The binder covers a surface of a DUF3630 domain-containing protein from Pseudomonadota where β-strands meet a short helical stretch and several loops. Aromatic and aliphatic side chains lie there among charged ones, most of them acidic.

Target sequence: MTSPVRFRVRPVFHGSDLLVEVLDDHRAADFPDVAAILQDALHSARVPHPDGLDDPTVALSQDRYFSYWTYDRGRYEIDDDIWALFVTASTDNASVVADIERALVSTGKFAKEDVDASA

The starting design is a helical minibinder of 92 residues: MSAEEIEEAIEKIVDYLVKKAEENKDNVEAFLEIFYKVTDDEDLIKKLKKIYLFYVETGNEKLFRKILKKLFEHLVKMEDVDLVLKIGEAIQ

Co-folded model of the target and the binder:
Amino acid sequence: MTSPVRFRVRPVFHGSDLLVEVLDDHRAADFPDVAAILQDALHSARVPHPDGLDDPTVALSQDRYFSYWTYDRGRYEIDDDIWALFVTASTDNASVVADIERALVSTGKFAKEDVDASA
Amino acid sequence: MSAEEIEEAIEKIVDYLVKKAEENKDNVEAFLEIFYKVTDDEDLIKKLKKIYLFYVETGNEKLFRKILKKLFEHLVKMEDVDLVLKIGEAIQ
Repeated sequence: MTSPVRFRVRPVFHGSDLLVEVLDDHRAADFPDVAAILQDALHSARVPHPDGLDDPTVALSQDRYFSYWTYDRGRYEIDDDIWALFVTASTDNASVVADIERALVSTGKFAKEDVDASA
Repeated sequence: MSAEEIEEAIEKIVDYLVKKAEENKDNVEAFLEIFYKVTDDEDLIKKLKKIYLFYVETGNEKLFRKILKKLFEHLVKMEDVDLVLKIGEAIQ
């Protein structure tokens, strides 16, 4: 693999909170393991999803994988659906998203895409 | 349209769909009928069928509501708010 995976950091619709959107085919066999990358970089630990969406019956029936993570500066959700992979934070949003962006870029496997250029 | 208005629309859609599924546990096409009016997206329809079957097979209404809410929030994240609004209008 010679090209980095593209991602965007952009506002949620109708809000000031930011989200991280992974743009390339995240279901490809050689796609980087976003959860492991963030776990290693942020020293985070997986915790139960507050809405119970990490129940194995959801993954088996929906082909959608939720995980929820905590570290010393906050918490984040990984939402891996067939259409897109999002990483979001409901608390301490700006600092958590900045940490996630830094973690992804530092691997050399991800490149941030400019949202303003896509308008 | 404000974030509050979108959230209210999602809540109304979820309430409608829970009732529709409860009334039609043996008839997925009745559950899906509103979506055939508003979208041709086959992947979305397939996803909705899987969500319906989850509810029928498990009886877990609480998680069913959360899955539905997350689906529509995912569409909003993908900036497909018009579809959410079309569904909201269609259920009135």

All structures and outcomes here come from computation, and none from measurement. Each variant changes the binder and is compared with its parent, the best design up to that point.

The first variant, K66N, replaces a helix 4 lysine that lies against target D51. Predicted binding is much stronger, and the change is kept. The asparagine stays against D51 and adds a hydrogen bond to its backbone, while binder L63 gains contact with target G52 and L53. The shorter side chain probably lets the helix settle against this loop, outweighing some contacts lost at target Q62 and D79.

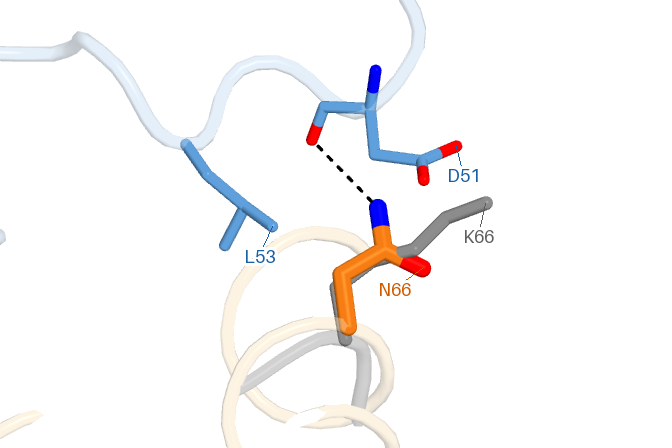
K66N beside target D51 and L53, with the old side chain in gray, the new one in orange and target residues in blue. Dashes in these pictures mark polar contacts in a single prediction; some don't hold up in repeat predictions, and the text doesn't count them.

I51L and L63I come together. Binder I51, in helix 3, grazes target Q62, and L63, in helix 4, rests against target G52, L53, D55 and V58. The pair is expected to reduce affinity greatly. The new leucine meets Q62, but the isoleucine at 63 keeps only G52, and binder K70 and H74 lose their hydrogen bonds to target R64. Either change could be responsible.

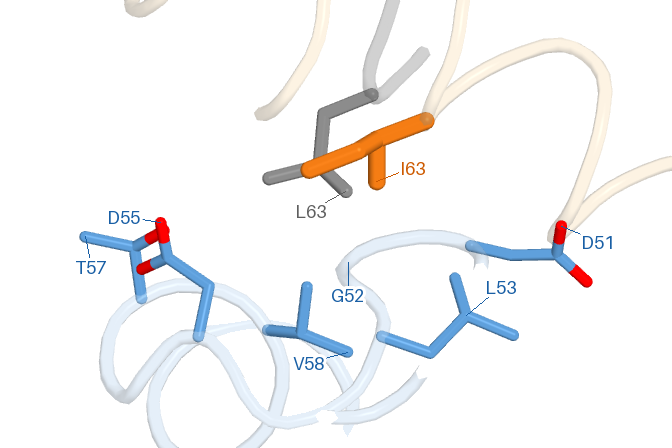
L63I among target D51, G52, L53, D55, T57 and V58.

I51L alone alters just the side chain that grazes target Q62. It is predicted to be strongly deleterious. Leucine also only skims Q62, but the hydrogen bonding to that residue shifts from binder K50 to K47, and binder L63 loses target V58. Side-chain shape at 51 may influence how helices 3 and 4 sit.

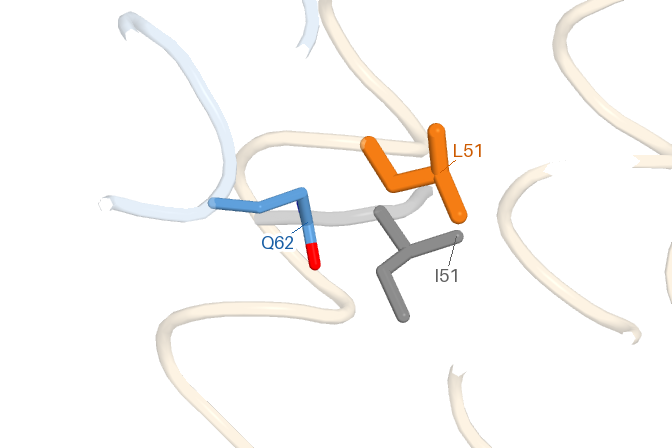
I51L next to target Q62.

M1P and E79G change two loop residues: the first brushes target F13 and H14, and the second forms a salt bridge with target R10. Together they are expected to enhance affinity, and both pass into the parent. Proline lightly touches H14, glycine lightly touches F13, and binder I6 trades F13 for H14. The salt bridge is gone, so the contacts offer no clear explanation, and neither change can be credited alone.

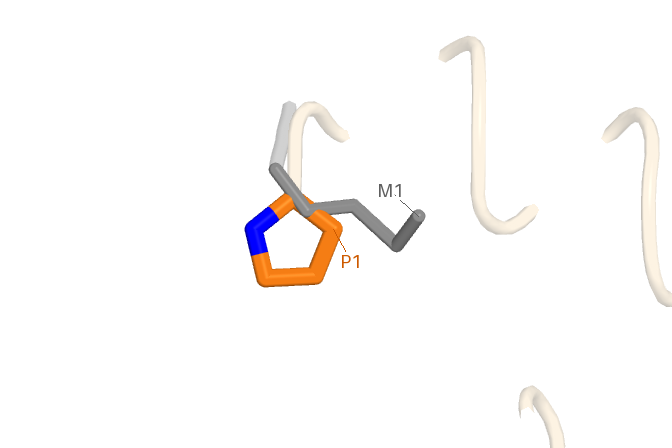
M1P, with no target residue near enough to draw.

D43Y puts an aromatic ring in place of a helix 3 aspartate that contacts target W83. Predicted binding is weaker. Tyrosine touches the same tryptophan and gains nothing else, leaving the cause unclear.

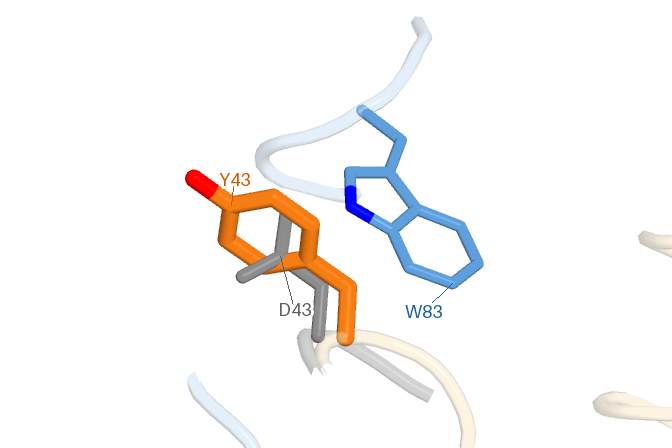
D43Y beside target W83.

L75A shortens a helix 4 leucine that also leans on target W83. A large drop in affinity is predicted. Alanine makes no lasting contact, binder L44 loses W83 too, and binder K70 loses its hydrogen bond to target R64. The leucine likely supports a hydrophobic cluster around the tryptophan.

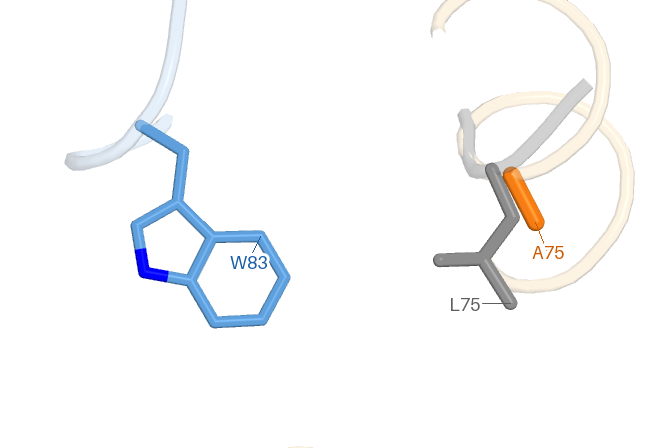
L75A and target W83.

P1M and Y36K replace the terminal proline, in faint contact with target H14, and a helix 2 tyrosine with no persistent target contact. The combination is predicted to be deleterious. Contacts at both positions stay much the same, so they do not explain the result. An effect on the binder's own fold is possible.

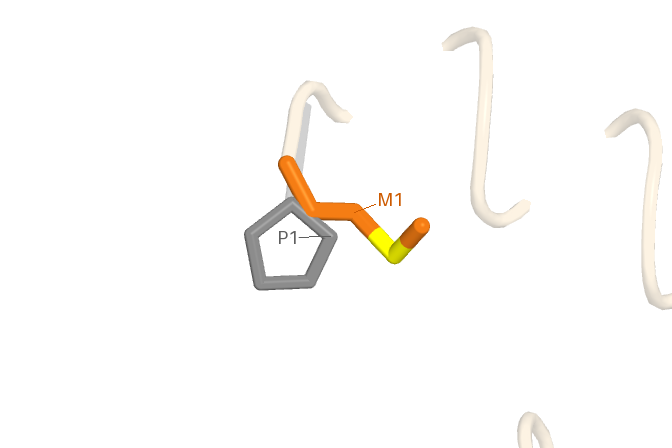
P1M, with no target residue within drawing range.

K70R and L71V alter neighbours in helix 4. The lysine lies along target L53 and F66, has a backbone hydrogen bond with R64 and pairs with E77, while the leucine contacts target W83. Predicted binding is far weaker. Arginine forms salt bridges with target E77 and D79 but brings its charge near R64. Valine falls short of W83, and binder M78 loses that ring as well. Repulsion, poorer hydrophobic packing or both may be at work.

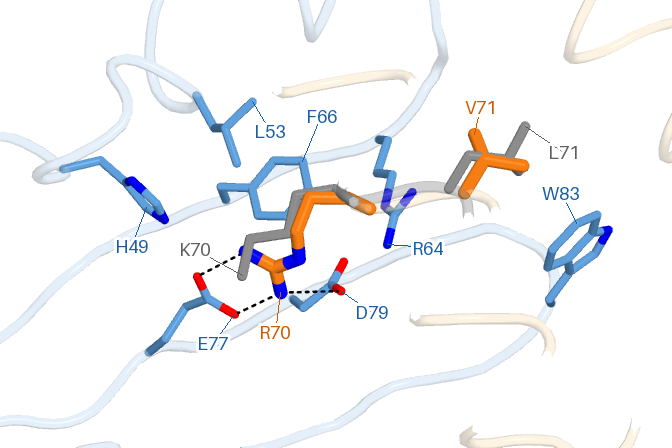
K70R and L71V with target L53, R64, F66, E77, D79 and W83.

M78G removes a helix 4 side chain that sits against target W83 and F86. This is expected to reduce affinity sharply. Glycine makes only glancing contact with target R10 and F13. It probably leaves the two aromatic rings less covered, and may also loosen the end of the helix.

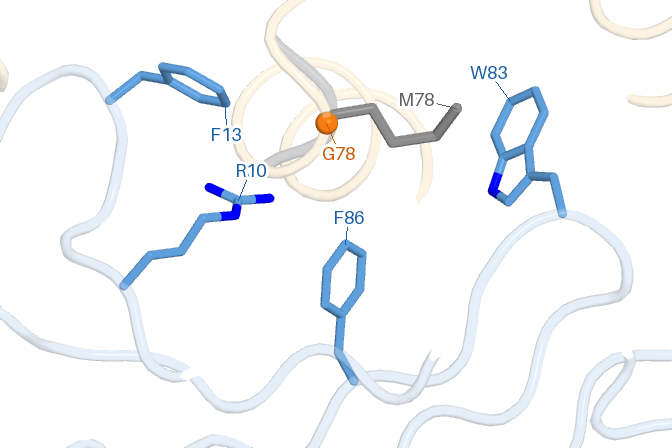
M78G among target R10, F13, W83 and F86.

N66K restores lysine where asparagine hydrogen-bonds to the backbone of target D51. The reversal is predicted to be deleterious. Lysine forms a salt bridge with D51 and touches target L53, but the backbone bond disappears, as does the one between binder K70 and target R64. A short polar group appears to suit this loop better than a flexible charge pair.

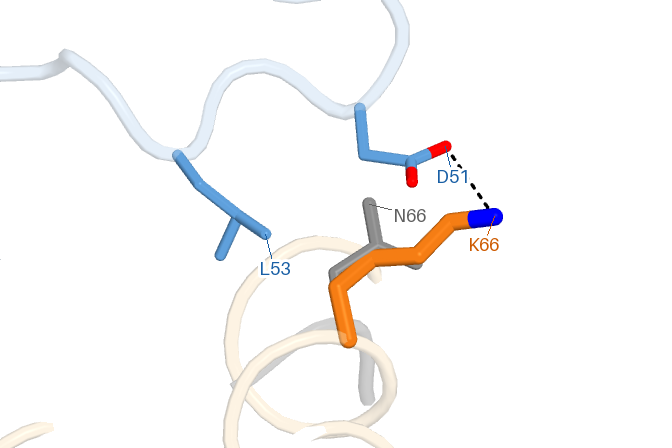
N66K beside target D51 and L53.

G79Q gives a side chain to the loop glycine that skims target F13. Predicted binding becomes much weaker, although glutamine reaches target R10 and binder P1 and I6 gain F13. These added contacts do not account for the loss. The turn after helix 4 may need a backbone geometry that glycine adopts more easily.

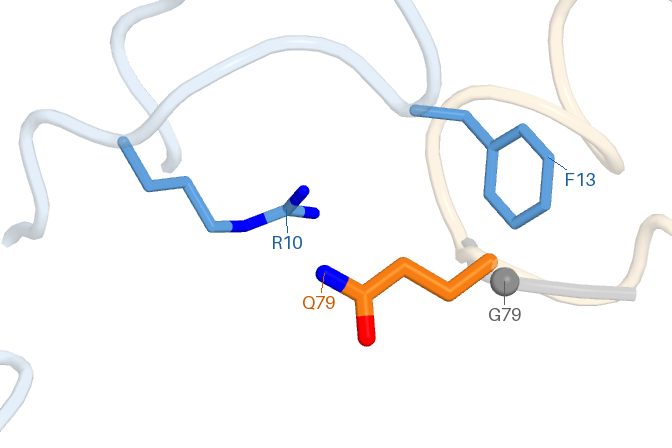
G79Q near target R10 and F13.

I51V trims the helix 3 isoleucine at the edge of target Q62. The change is predicted to be neutral, and the parent keeps isoleucine. Valine makes the same marginal contact. Like isoleucine, and unlike leucine, it branches at the β-carbon, which may be the feature this position needs.

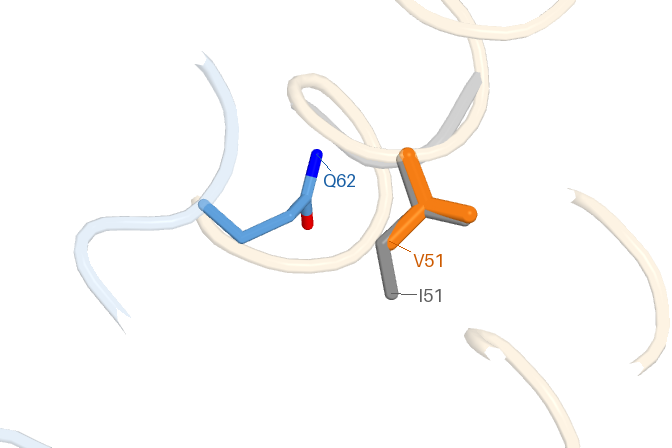
I51V next to target Q62.

A3F and L63R enlarge a helix 1 alanine that grazes target H14 and put a charge in place of the leucine covering target G52, L53, D55 and V58. Affinity is expected to fall greatly. The variant cannot be placed reliably on the target, so its contacts are unknown. Arginine may fit the leucine's site poorly, but its effect cannot be separated from that of phenylalanine.

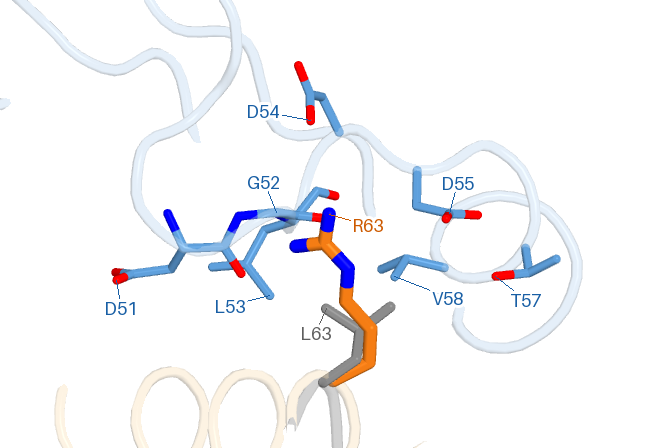
L63R, laid onto the parent's pose, near target G52, L53, D54, D55 and V58.

K50D and I51E make two helix 3 positions acidic. The lysine has a backbone hydrogen bond with target Q62, which the isoleucine just reaches. The pair is predicted to be highly deleterious. Aspartate contacts target S61 and glutamate hydrogen-bonds to S61 and Q62, yet binder L63 loses target G52, L53 and V58. The new polar contacts seem to come at the expense of more valuable packing.

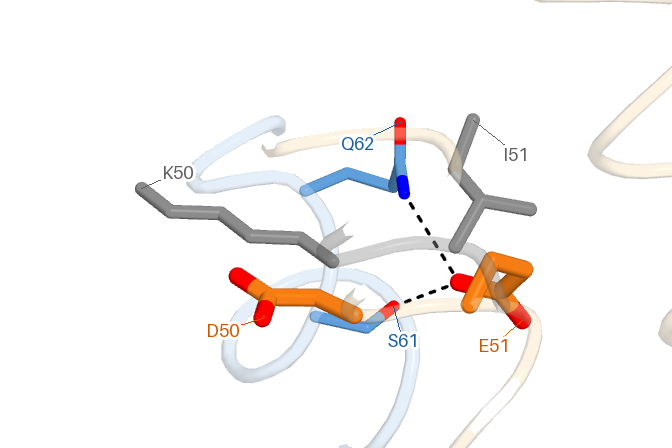
K50D and I51E beside target S61 and Q62.

E7K and N66K introduce lysines at a helix 1 site without lasting target contact and at the asparagine bonded to the backbone of target D51. Predicted binding is weaker. Binder K7 stays off the target, K66 again swaps the backbone bond for a salt bridge, and L63 loses target L53. Given its earlier result alone, N66K could be enough to explain this.

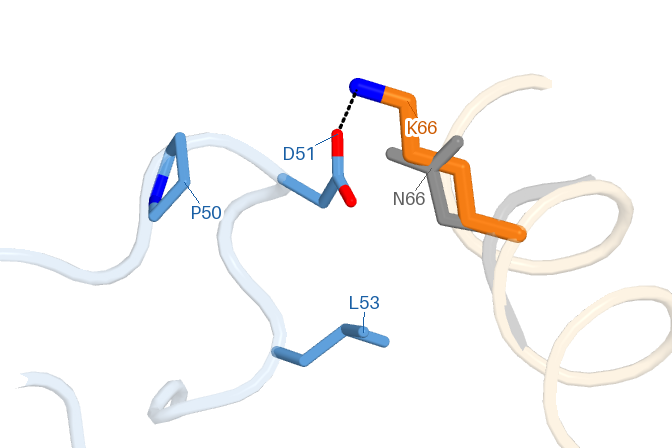
N66K with target P50, D51 and L53.

L63V shortens the leucine that spans target G52, L53, D55 and V58. It is expected to reduce affinity substantially. Valine only brushes target D51, G52, L53 and V58. This isolated change suggests that leucine's reach and shape matter, consistent with the variants carrying isoleucine or arginine here.

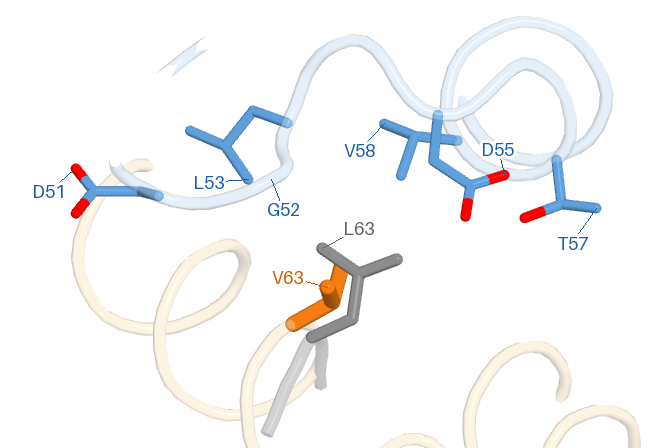
L63V among target D51, G52, L53, D55, T57 and V58.

H74K replaces a helix 4 histidine that hydrogen-bonds to target R64 and lies against it and target D81, W83 and F86. The change is predicted to be beneficial and joins the parent. Lysine forms salt bridges with target D79 and D81, hydrogen-bonds to the backbones of D79 and A84, and keeps contact with F86. Surrounding its amino group with acidic side chains and backbone oxygens probably more than offsets the nearby positive charge of R64.

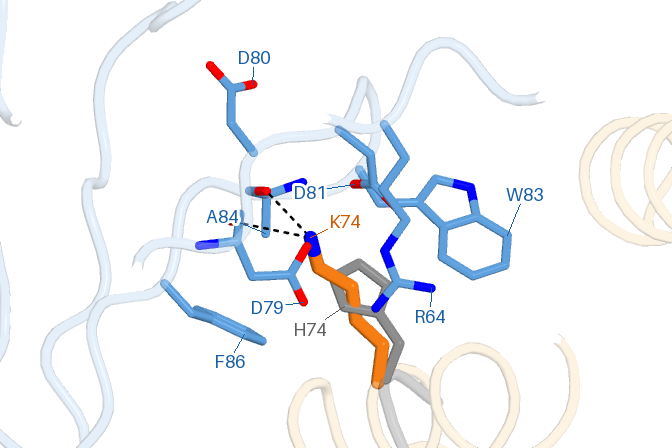
H74K among target R64, D79, D81, W83, A84 and F86.

K50E and K70M replace two lysines. Binder K50 has a backbone hydrogen bond with target Q62, and K70 contacts target L53, F66 and R64 while pairing with E77. Predicted binding is much weaker. Glutamate keeps the backbone bond, and methionine keeps all but the E77 salt bridge. Binder K47 also loses its bridge to target D81. Less positive charge facing an acidic surface is a plausible cause, though neither change is tested alone.

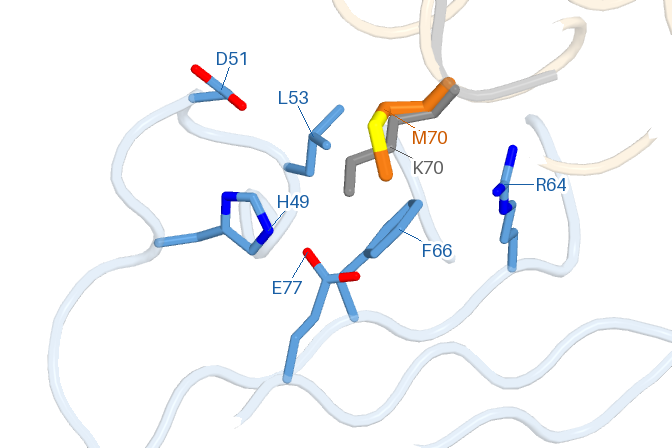
K70M with target L53, R64, F66 and E77.

A3H puts a ring at the helix 1 alanine, which in this parent rests against target H14. Predicted affinity is essentially unchanged, and alanine is retained. Histidine only grazes H14, so the extra bulk apparently adds nothing at this edge.

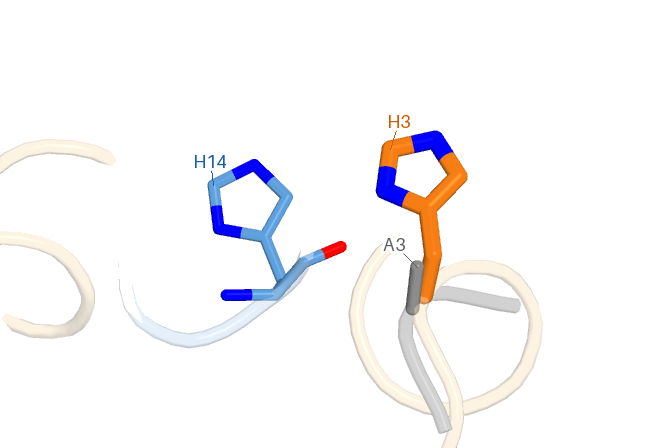
A3H beside target H14.

The best design overall carries M1P, K66N, H74K and E79G. Its interface is confidently modelled, and its predicted binding is far stronger than that of the starting design.

Final sequence: PSAEEIEEAIEKIVDYLVKKAEENKDNVEAFLEIFYKVTDDEDLIKKLKKIYLFYVETGNEKLFRNILKKLFEKLVKMGDVDLVLKIGEAIQ

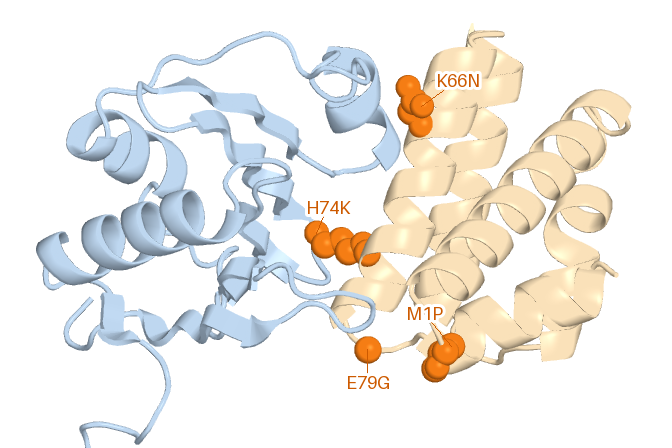
The whole final complex, with the target in pale blue, the binder in pale orange and side chains that differ from the start as orange spheres.

The predictions favor a binder whose helix 4 carries the interface, with support from helix 3. Its hydrophobic positions do best with full-sized side chains: leucine at 63 against target G52, L53, D55 and V58, leucine at 75 against target W83, and methionine at 78 across target W83 and F86. Binder L44 and L71 complete the cover around the tryptophan. Among polar positions, the predictions favor asparagine at 66 for the backbone of target D51 and lysine at 74 for target D79 and D81. Lysine at 70, pairing with target E77, also looks worth keeping, though that evidence comes from paired changes.

At the margins, the predictions favor isoleucine or valine at binder position 51 and glycine at 79, while position 3 accepts alanine or histidine. They argue against shrinking the hydrophobic anchors, placing leucine at 51 or tyrosine at 43, and making the binding face more acidic. An added contact or salt bridge is not enough to improve predicted binding, especially when it comes with lost packing at target W83 or along the loop from target D51 to D55.